# Mutating a minibinder against a Halopseudomonas oceani aldehyde-activating protein

Target, the aldehyde-activating protein: MKGACLCGSVTFKIEEPIRNLYQCHCSLCRKATGAAANAATFVQRAAFHWLSGEGLITSYKRKSGFRSDFCSICGSPVPNNVSNSSMVWIPAGLLEEPVASQVSVHLHTRSAAPWERESAECIRLEGGANSLASLNNLL

Starting binder: SEQRRFNREVAELVLKMFEVKKKYGLTTEQTVEVMEPYAKENGYAKTAFDYAAALFNVMIAHQ

A model of the two together, with the target as the first chain:
């Protein structure tokens, strides 16, 4: 399994199966991603290898132990070592192949943003609208 | 299934880690250290323990 950041400069490989995915809804994860949740997993450090761009990574860590590493070029969250652990944290969105594993756990749902709940009138499109006028009417 | 067993083992270990941490007033690192022999003695897979410990760290660090 290979992964890459948005600009492609930071790349890695994982030589073990992805066993599970989780989503964290805490306010730190929402701020770090700009999204409703941070979808991720863990792999053994021995199965994880940087392929390129490790020197482009900027690291931010809070006293609480929260850590956010990201590509200095494009801002994508990238893998980092879990403190006091043999595991590497993997942002699921960087994986370049479909992961067979499902999201099995949600963390900190009490802190979830109110806007992540879908209304009964939520419209689902499989792709883009055929035209911008069509999309404007739906929004 | 193997995936359902893995998920169950991870969930059980994380819940026990929180229980042990609270009961004995341990740090996160201390909790993981004492939980490793517990997991071995009770037949939990090493892979489930390692995942549970990482998830436990994330849950503690994230508020």
């Amino acid at each position: 399994m290979k992964g890459a950041c948005l600009c492609g400069s930071v790349t890695f490989k994982i030589e073990e199966p992805i066993r599970n995915l989780y989503q964290c809804h805490c306010s730190l994860c929402r701020k770090a991603t700009g999204a409703a949740a941070n979808a991720a997993t863990f792999v053994q450090r021995a199965a994880f290898h940087w392929l390129s761009g490790e020197g482009l990574i900027t690291s931010y860590k809070r006293k609480s132990g929260f850590r956010s590493d990201f590509c200095s070029i494009c801002g994508s969250p990238v893998p980092n070592n879990v403190s006091n652990s043999s595991m590497v944290w993997i942002p699921a969105g960087l994986l370049e192949e479909p992961v067979a594993s499902q999201v099995s756990v949600h963390l900190h749902t009490r802190s979830a943003a109110p806007w992540e709940r879908e209304s009964a009138e939520c419209i689902r499109l499989e792709g883009g609208a055929n035209s911008l006028a069509s999309l404007n009417n739906l929004l | 299934s193997e995936q359902r067993r893995f998920n169950r083992e991870v969930a059980e270990l994380v819940l026990k880690m929180f229980e042990v941490k609270k009961k004995y007033g341990l740090t996160t690192e201390q909790t993981v250290e004492v939980m490793e022999p517990y997991a071995k003695e009770n037949g939990y897979a090493k892979t489930a323990f390692d995942y549970a410990a990482a998830l436990f760290n994330v849950m503690i660090a994230h508020q």

All structures and binding effects here come from computation rather than measurement.

## The helices and their target contacts

The first mutant is F6V+M59F. Binder F6 rests on target R19 and N20, while M59 lies against target L107 and hydrogen-bonds through its backbone to H108. The pair is predicted to weaken binding. No reliable pose emerges; lost surface at 6 or a rigid ring at 59 could be responsible.

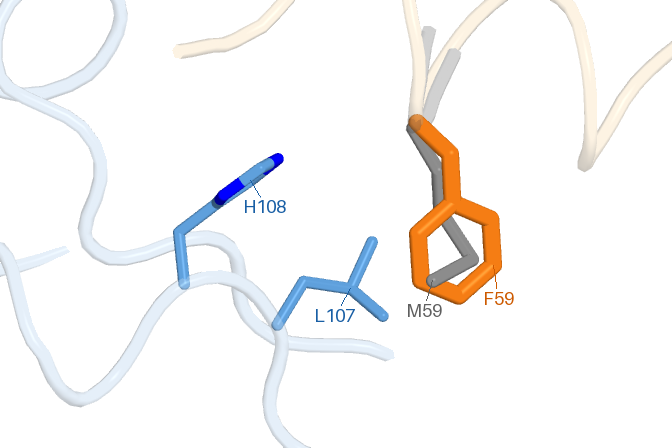
M59F beside target L107 and H108, with the old side chain gray, the new one orange and target residues blue. Here and below, any dashes link polar atoms that lie close in one sampled model; the discussion ignores those that don't recur across predictions.

In E2R+E29L, E2 has no lasting target contact and E29 touches target N84. The mutant scores level with the baseline, still the starting binder. R2 finds no partner and L29 still touches N84, suggesting this contact needs no charge.

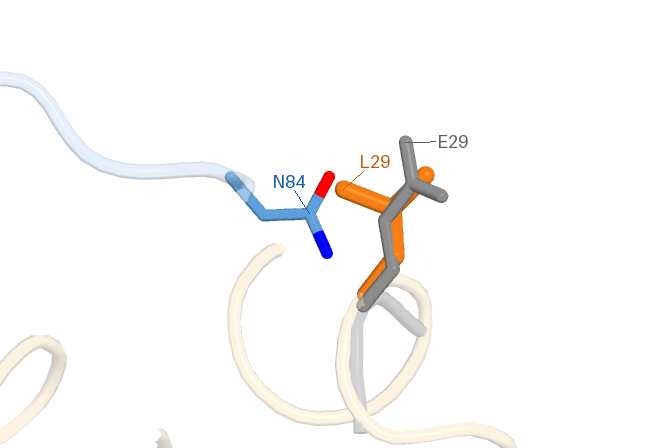
E29L with target N84.

F6E+L55Y replaces the ring on target R19 and N20 and a leucine lying against target Y22, F42 and L107. Predicted binding hardly changes. E6 forms a salt bridge with R19 and Y55 keeps Y22 and F42, but binder N7 and Y51 lose their hydrogen bonds. Gains and losses may cancel.

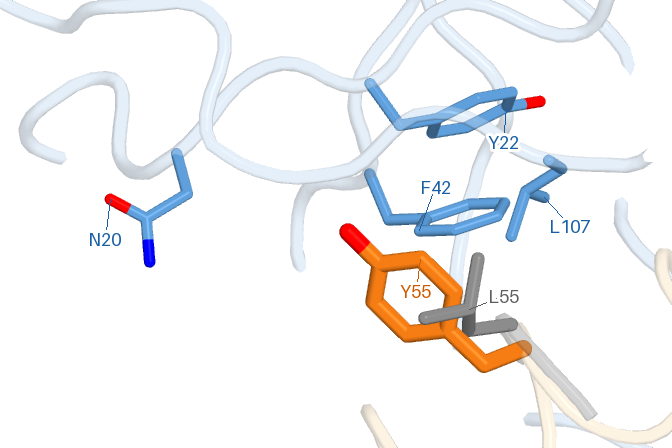
L55Y among target N20, Y22, F42 and L107.

Y51R+L55S changes that leucine along with Y51, which covers target N20 and F42 and hydrogen-bonds to T41 and the N20 backbone. The calculation disfavors it and cannot place the binder reliably. Charged and small polar side chains probably cover the greasy F42 patch poorly.

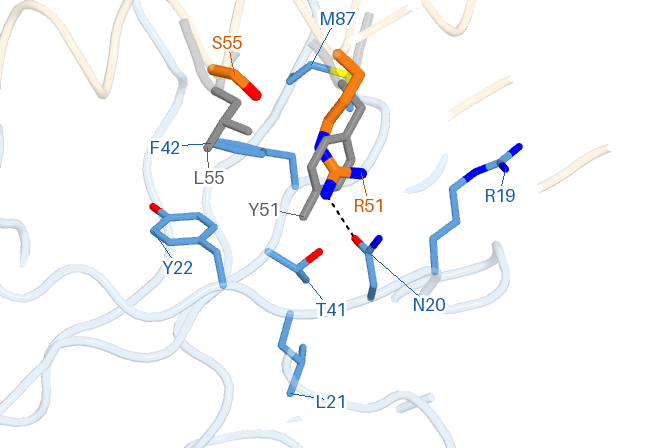
Y51R+L55S near target N20, Y22, T41 and F42.

F6Y+D50M alters the ring on target R19 and N20 and an aspartate that hydrogen-bonds to target Q44 and touches M87. It scores about the same as the baseline. Y6 keeps R19, M50 keeps M87, and binder E2 now pairs with R19. The Q44 bond appears dispensable, or is compensated.

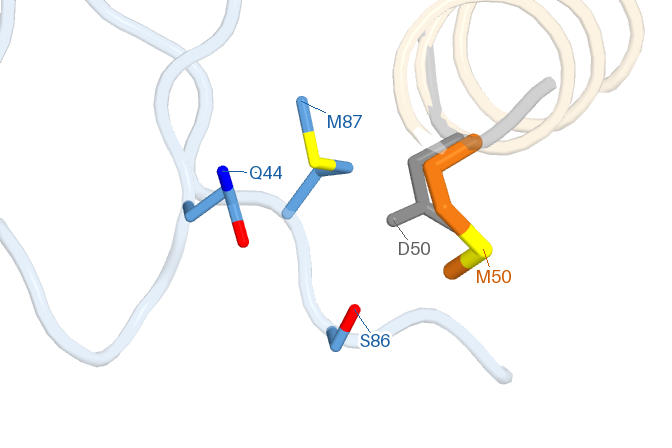
D50M with target Q44, S86 and M87.

Y51D+M59K puts charges where the binder meets target N20, T41 and F42, and L107 and H108. Binding is predicted to weaken greatly, with no dependable pose. Burying a charge against nonpolar surface is costly, and either mutation could pay that price.

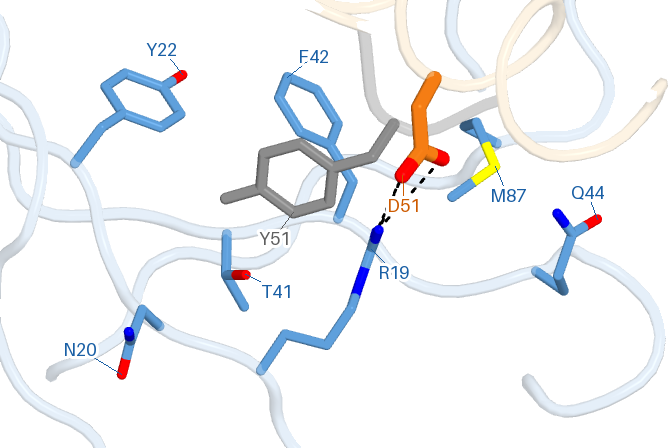
Y51D near target N20, T41 and F42.

Next, E29Q+D50E modifies the residues facing target N84, and Q44 and M87. The calculation has no real preference. Q29 adds a hydrogen bond to N84, while E50 keeps the Q44 bond but leaves M87, apparently an even trade.

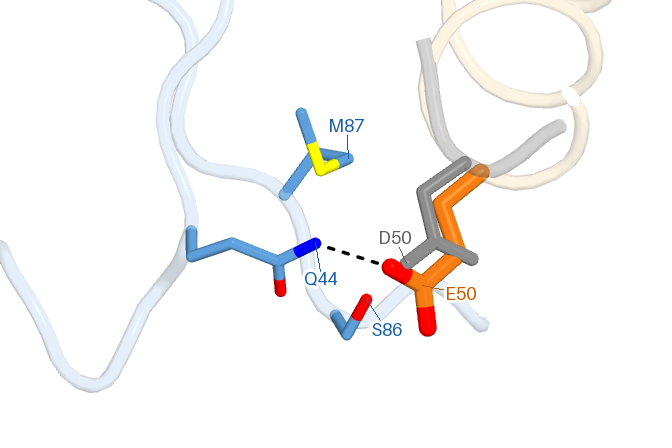
D50E with target Q44, S86 and M87.

A45S changes a binder loop residue with no consistent target contact. It leaves predicted binding essentially unchanged. S45 also stays clear of the target, which probably explains the indifference, although binder Y51 picks up target M87.

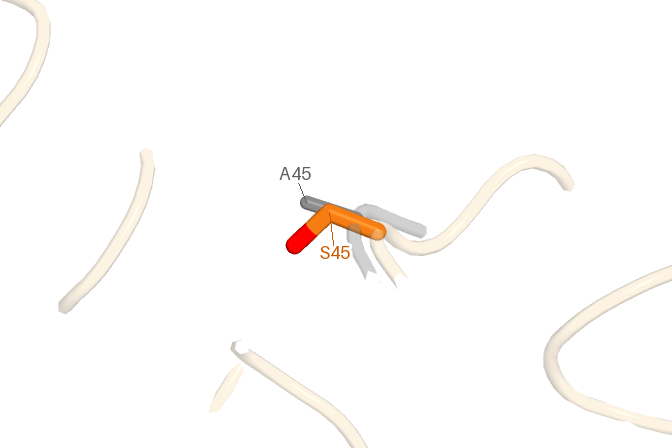
A45S, with no target residue near enough to draw.

## Helix 3 and the C-terminal loop

Y51W enlarges the ring that covers target N20 and F42 and bonds to T41 and the N20 backbone. This mutation is predicted to strengthen binding and becomes the baseline. W51 gives up both hydrogen bonds but lies against N20, Y22 and F42. Broad aromatic coverage seems worth more here than the tyrosine's polar contacts.

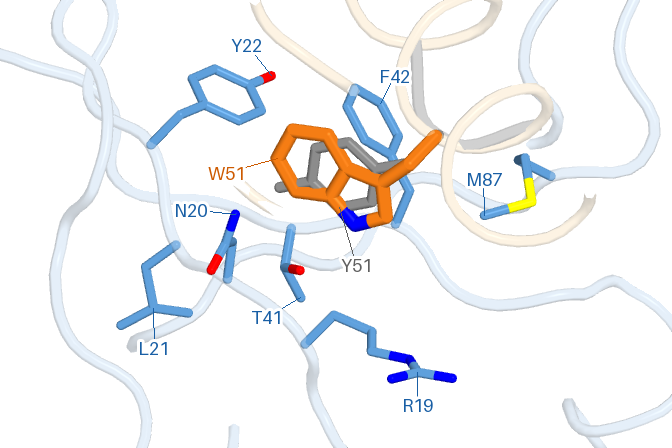
Y51W among target N20, Y22, T41 and F42.

H62Y replaces a histidine that nestles among target C24, C26, C29 and F66, its backbone bonded to H108. The mutant scores below the W51 baseline. Y62 keeps those neighbors, but the H108 bond disappears, as does the backbone bond from binder A61 to target S64. The larger ring may displace the tail.

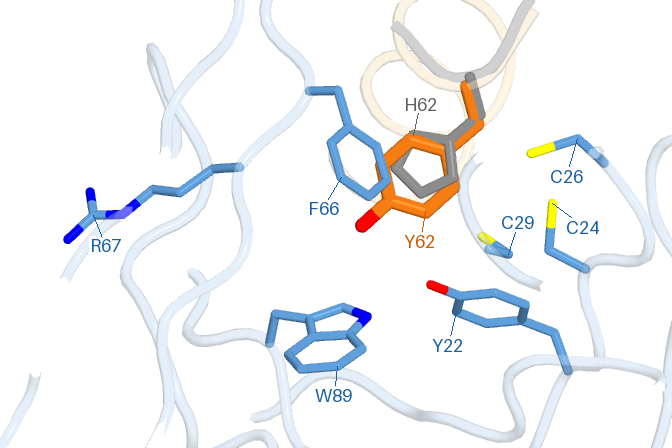
H62Y beside target C24, C26, C29 and F66.

A54V+L55V alters A54, which sits on target F42 and M87, and its neighbor on the same hydrophobic patch. The pair is strongly disfavored by the calculation, and its position on the target is uncertain. Valine may crowd position 54 or underfill 55, and its branching suits helices poorly.

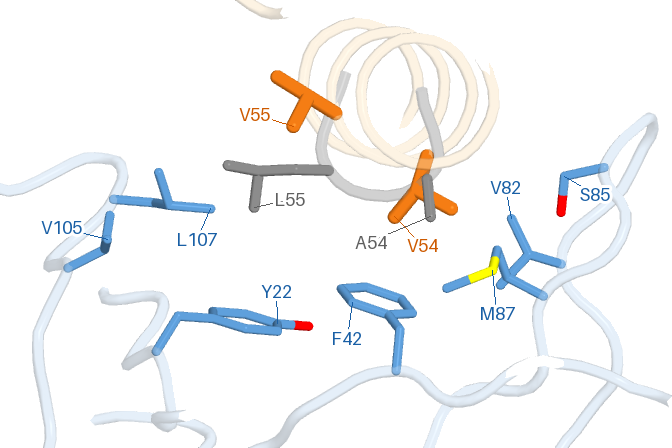
A54V+L55V facing target Y22, F42, M87 and L107.

In D50E+N57S, D50 bonds to target Q44 and N57 only grazes target V82, S83 and N84. The mutant scores above the baseline, and both mutations carry forward. E50 hydrogen-bonds to S85 and S86 and rests on S86 and M87, S57 stays marginal, and W51 gains M87 and a bond to the F42 backbone. Glutamate's reach plausibly helps, but D50E made no headway with E29Q, so W51 or S57 may be needed too.

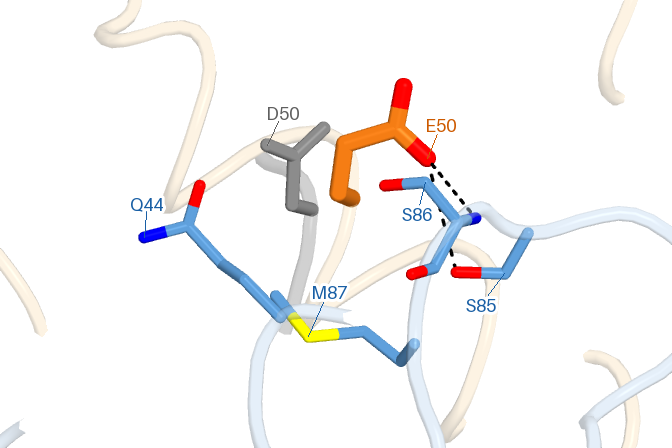
D50E with target Q44, S85, S86 and M87.

E36R+T47E changes a residue without a steady target partner and a threonine that brushes target R19, Q44 and M87. The calculation favors the pair, making it the new baseline. E47 forms a salt bridge with R19 and touches Q44, despite the like charge of target E16 nearby; R36 only skims N84. Binder E2, Q3 and W51 also engage R19. Better pairing of this arginine is a likely reason, though neither mutation is tested alone.

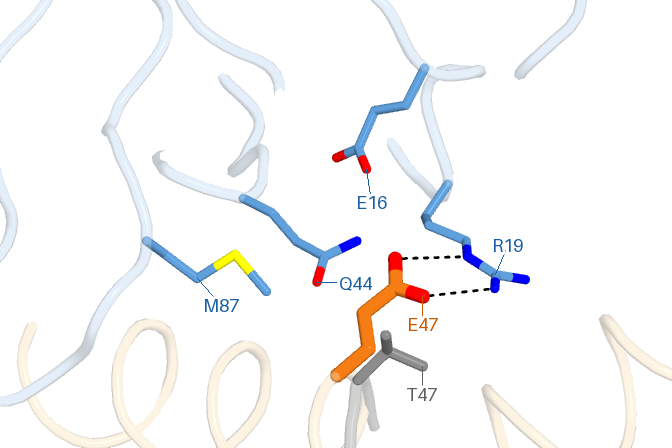
T47E near target E16, R19, Q44 and M87.

## Contacts around target N84, F42 and H108

V32S+A54Y mutates a valine on target N84 and the alanine against target F42, V82 and M87. It scores far below the baseline and yields no trustworthy complex. As with valine at 54, crowding is plausible, but S32 could contribute.

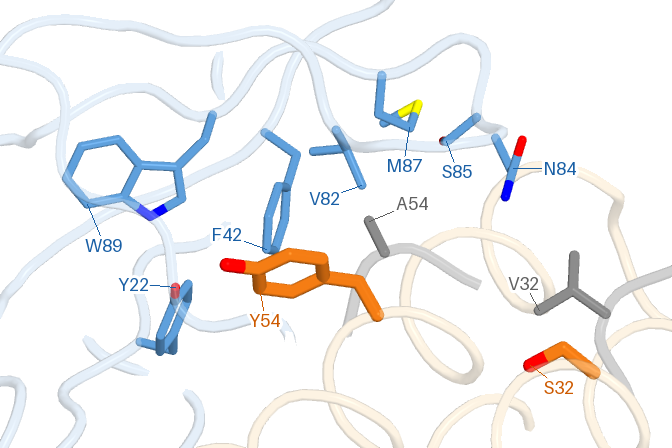
A54Y+V32S near target F42, V82, N84 and M87.

V32Y+W51F changes the same N84 contact and the tryptophan spanning target R19, N20, F42 and M87. Predicted binding weakens sharply, and the pose is unresolved. Phenylalanine is smaller and cannot donate tryptophan's bond to the F42 backbone, while Y32 may be too bulky.

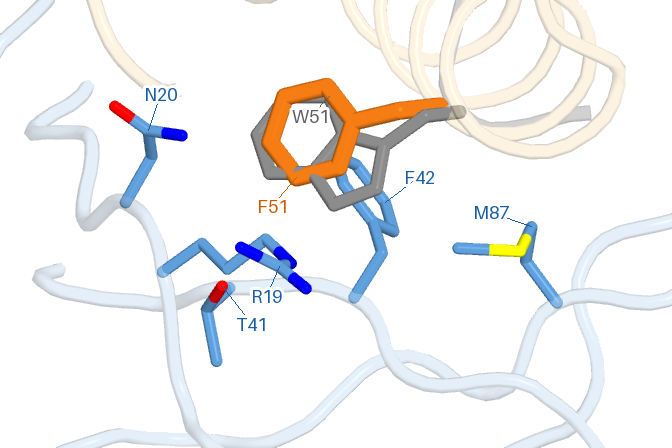
W51F with target R19, N20, F42 and M87.

In Q3D+H62F, Q3 hydrogen-bonds to target R19, including its backbone, and H62 sits among the target cysteines and F66. The calculation heavily disfavors this mutant. D3 forms a salt bridge with R19, but binder E2 and W51 lose that arginine. F62, like Y62, keeps its neighbors yet loses the H108 bond, suggesting that histidine positions the tail better.

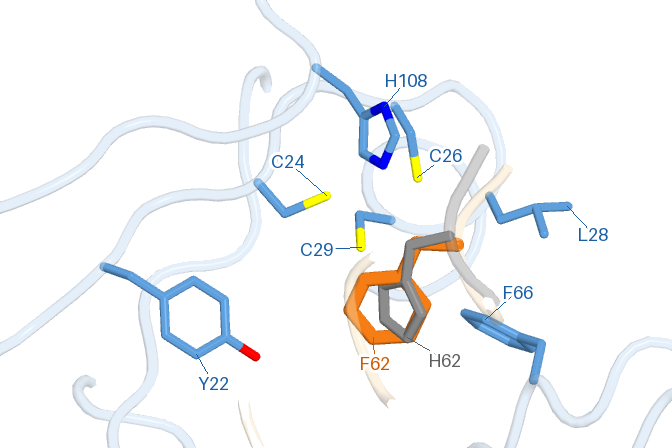
H62F among target C24, C26, C29, F66 and H108.

V32I+E50H alters the valine on target N84 and the glutamate bonded to target S85 and S86. It is predicted to weaken binding substantially. I32 still touches N84, whereas H50 retains only M87. Losing the serine hydrogen bonds is the likelier cause, although V32I is not cleared.

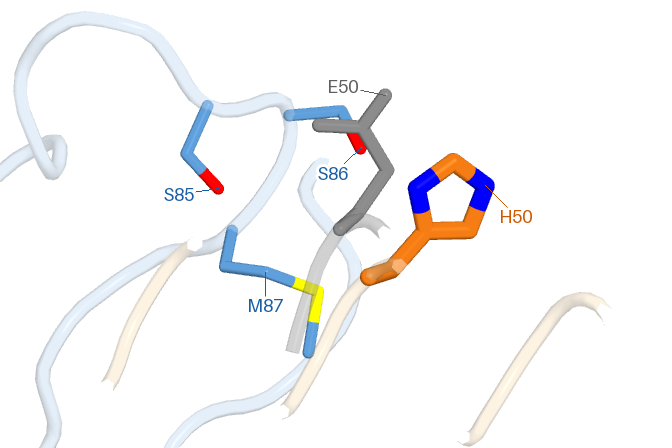
E50H beside target S85, S86 and M87.

M59L replaces the methionine that touches target L107 and bonds through its backbone to H108. The mutant scores on a par with the baseline and is not adopted. L59 preserves both contacts, though binder V58 loses target Y22. A similarly sized aliphatic side chain seems sufficient.

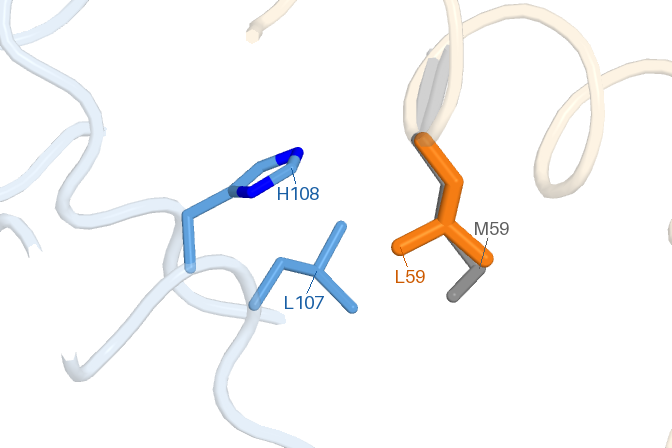
M59L with target L107 and H108.

## What this target wants

The best design carries E36R+T47E+D50E+Y51W+N57S. It scores far above the start, and its interface is predicted with confidence.

Final binder: SEQRRFNREVAELVLKMFEVKKKYGLTTEQTVEVMRPYAKENGYAKEAFEWAAALFSVMIAHQ

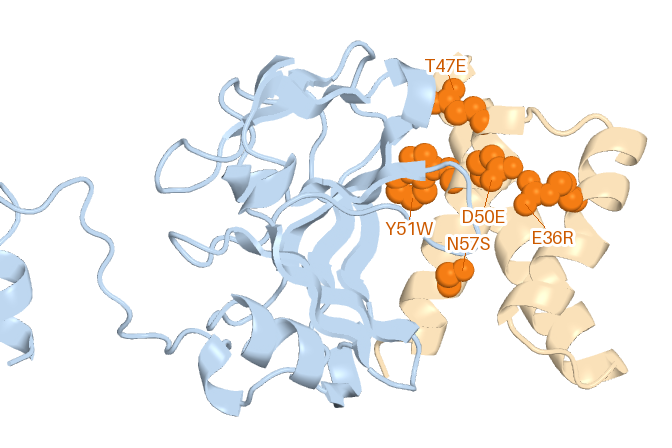
The final complex, with the target pale blue, the binder pale orange and side chains that differ from the start as orange spheres.

The predictions favor a hydrophobic face on binder helix 3 covering target Y22, F42, M87 and L107. Tryptophan at 51 is the only gain traced to a single mutation. Around it, the best design keeps alanine at 54, leucine at 55, valine at 58 and methionine at 59. Leucine is tolerated at 59, and tyrosine at 55 when paired with F6E.

At the edges, the calculation favors designs with glutamate at 50 reaching target S85 and S86, and glutamate at 47 joining binder E2 and Q3 around target R19. Histidine is preferred at 62, beside the target cysteines, with the tail's backbone bonded to target S64, H108 and S111. Binder positions 2, 29 and 45 appear permissive.

The predictions argue against tyrosine or phenylalanine at 62. On evidence from paired mutations only, they also discourage charges on the hydrophobic face, a smaller ring at 51, bulk at 54, short side chains at 55, histidine at 50 and replacing V32.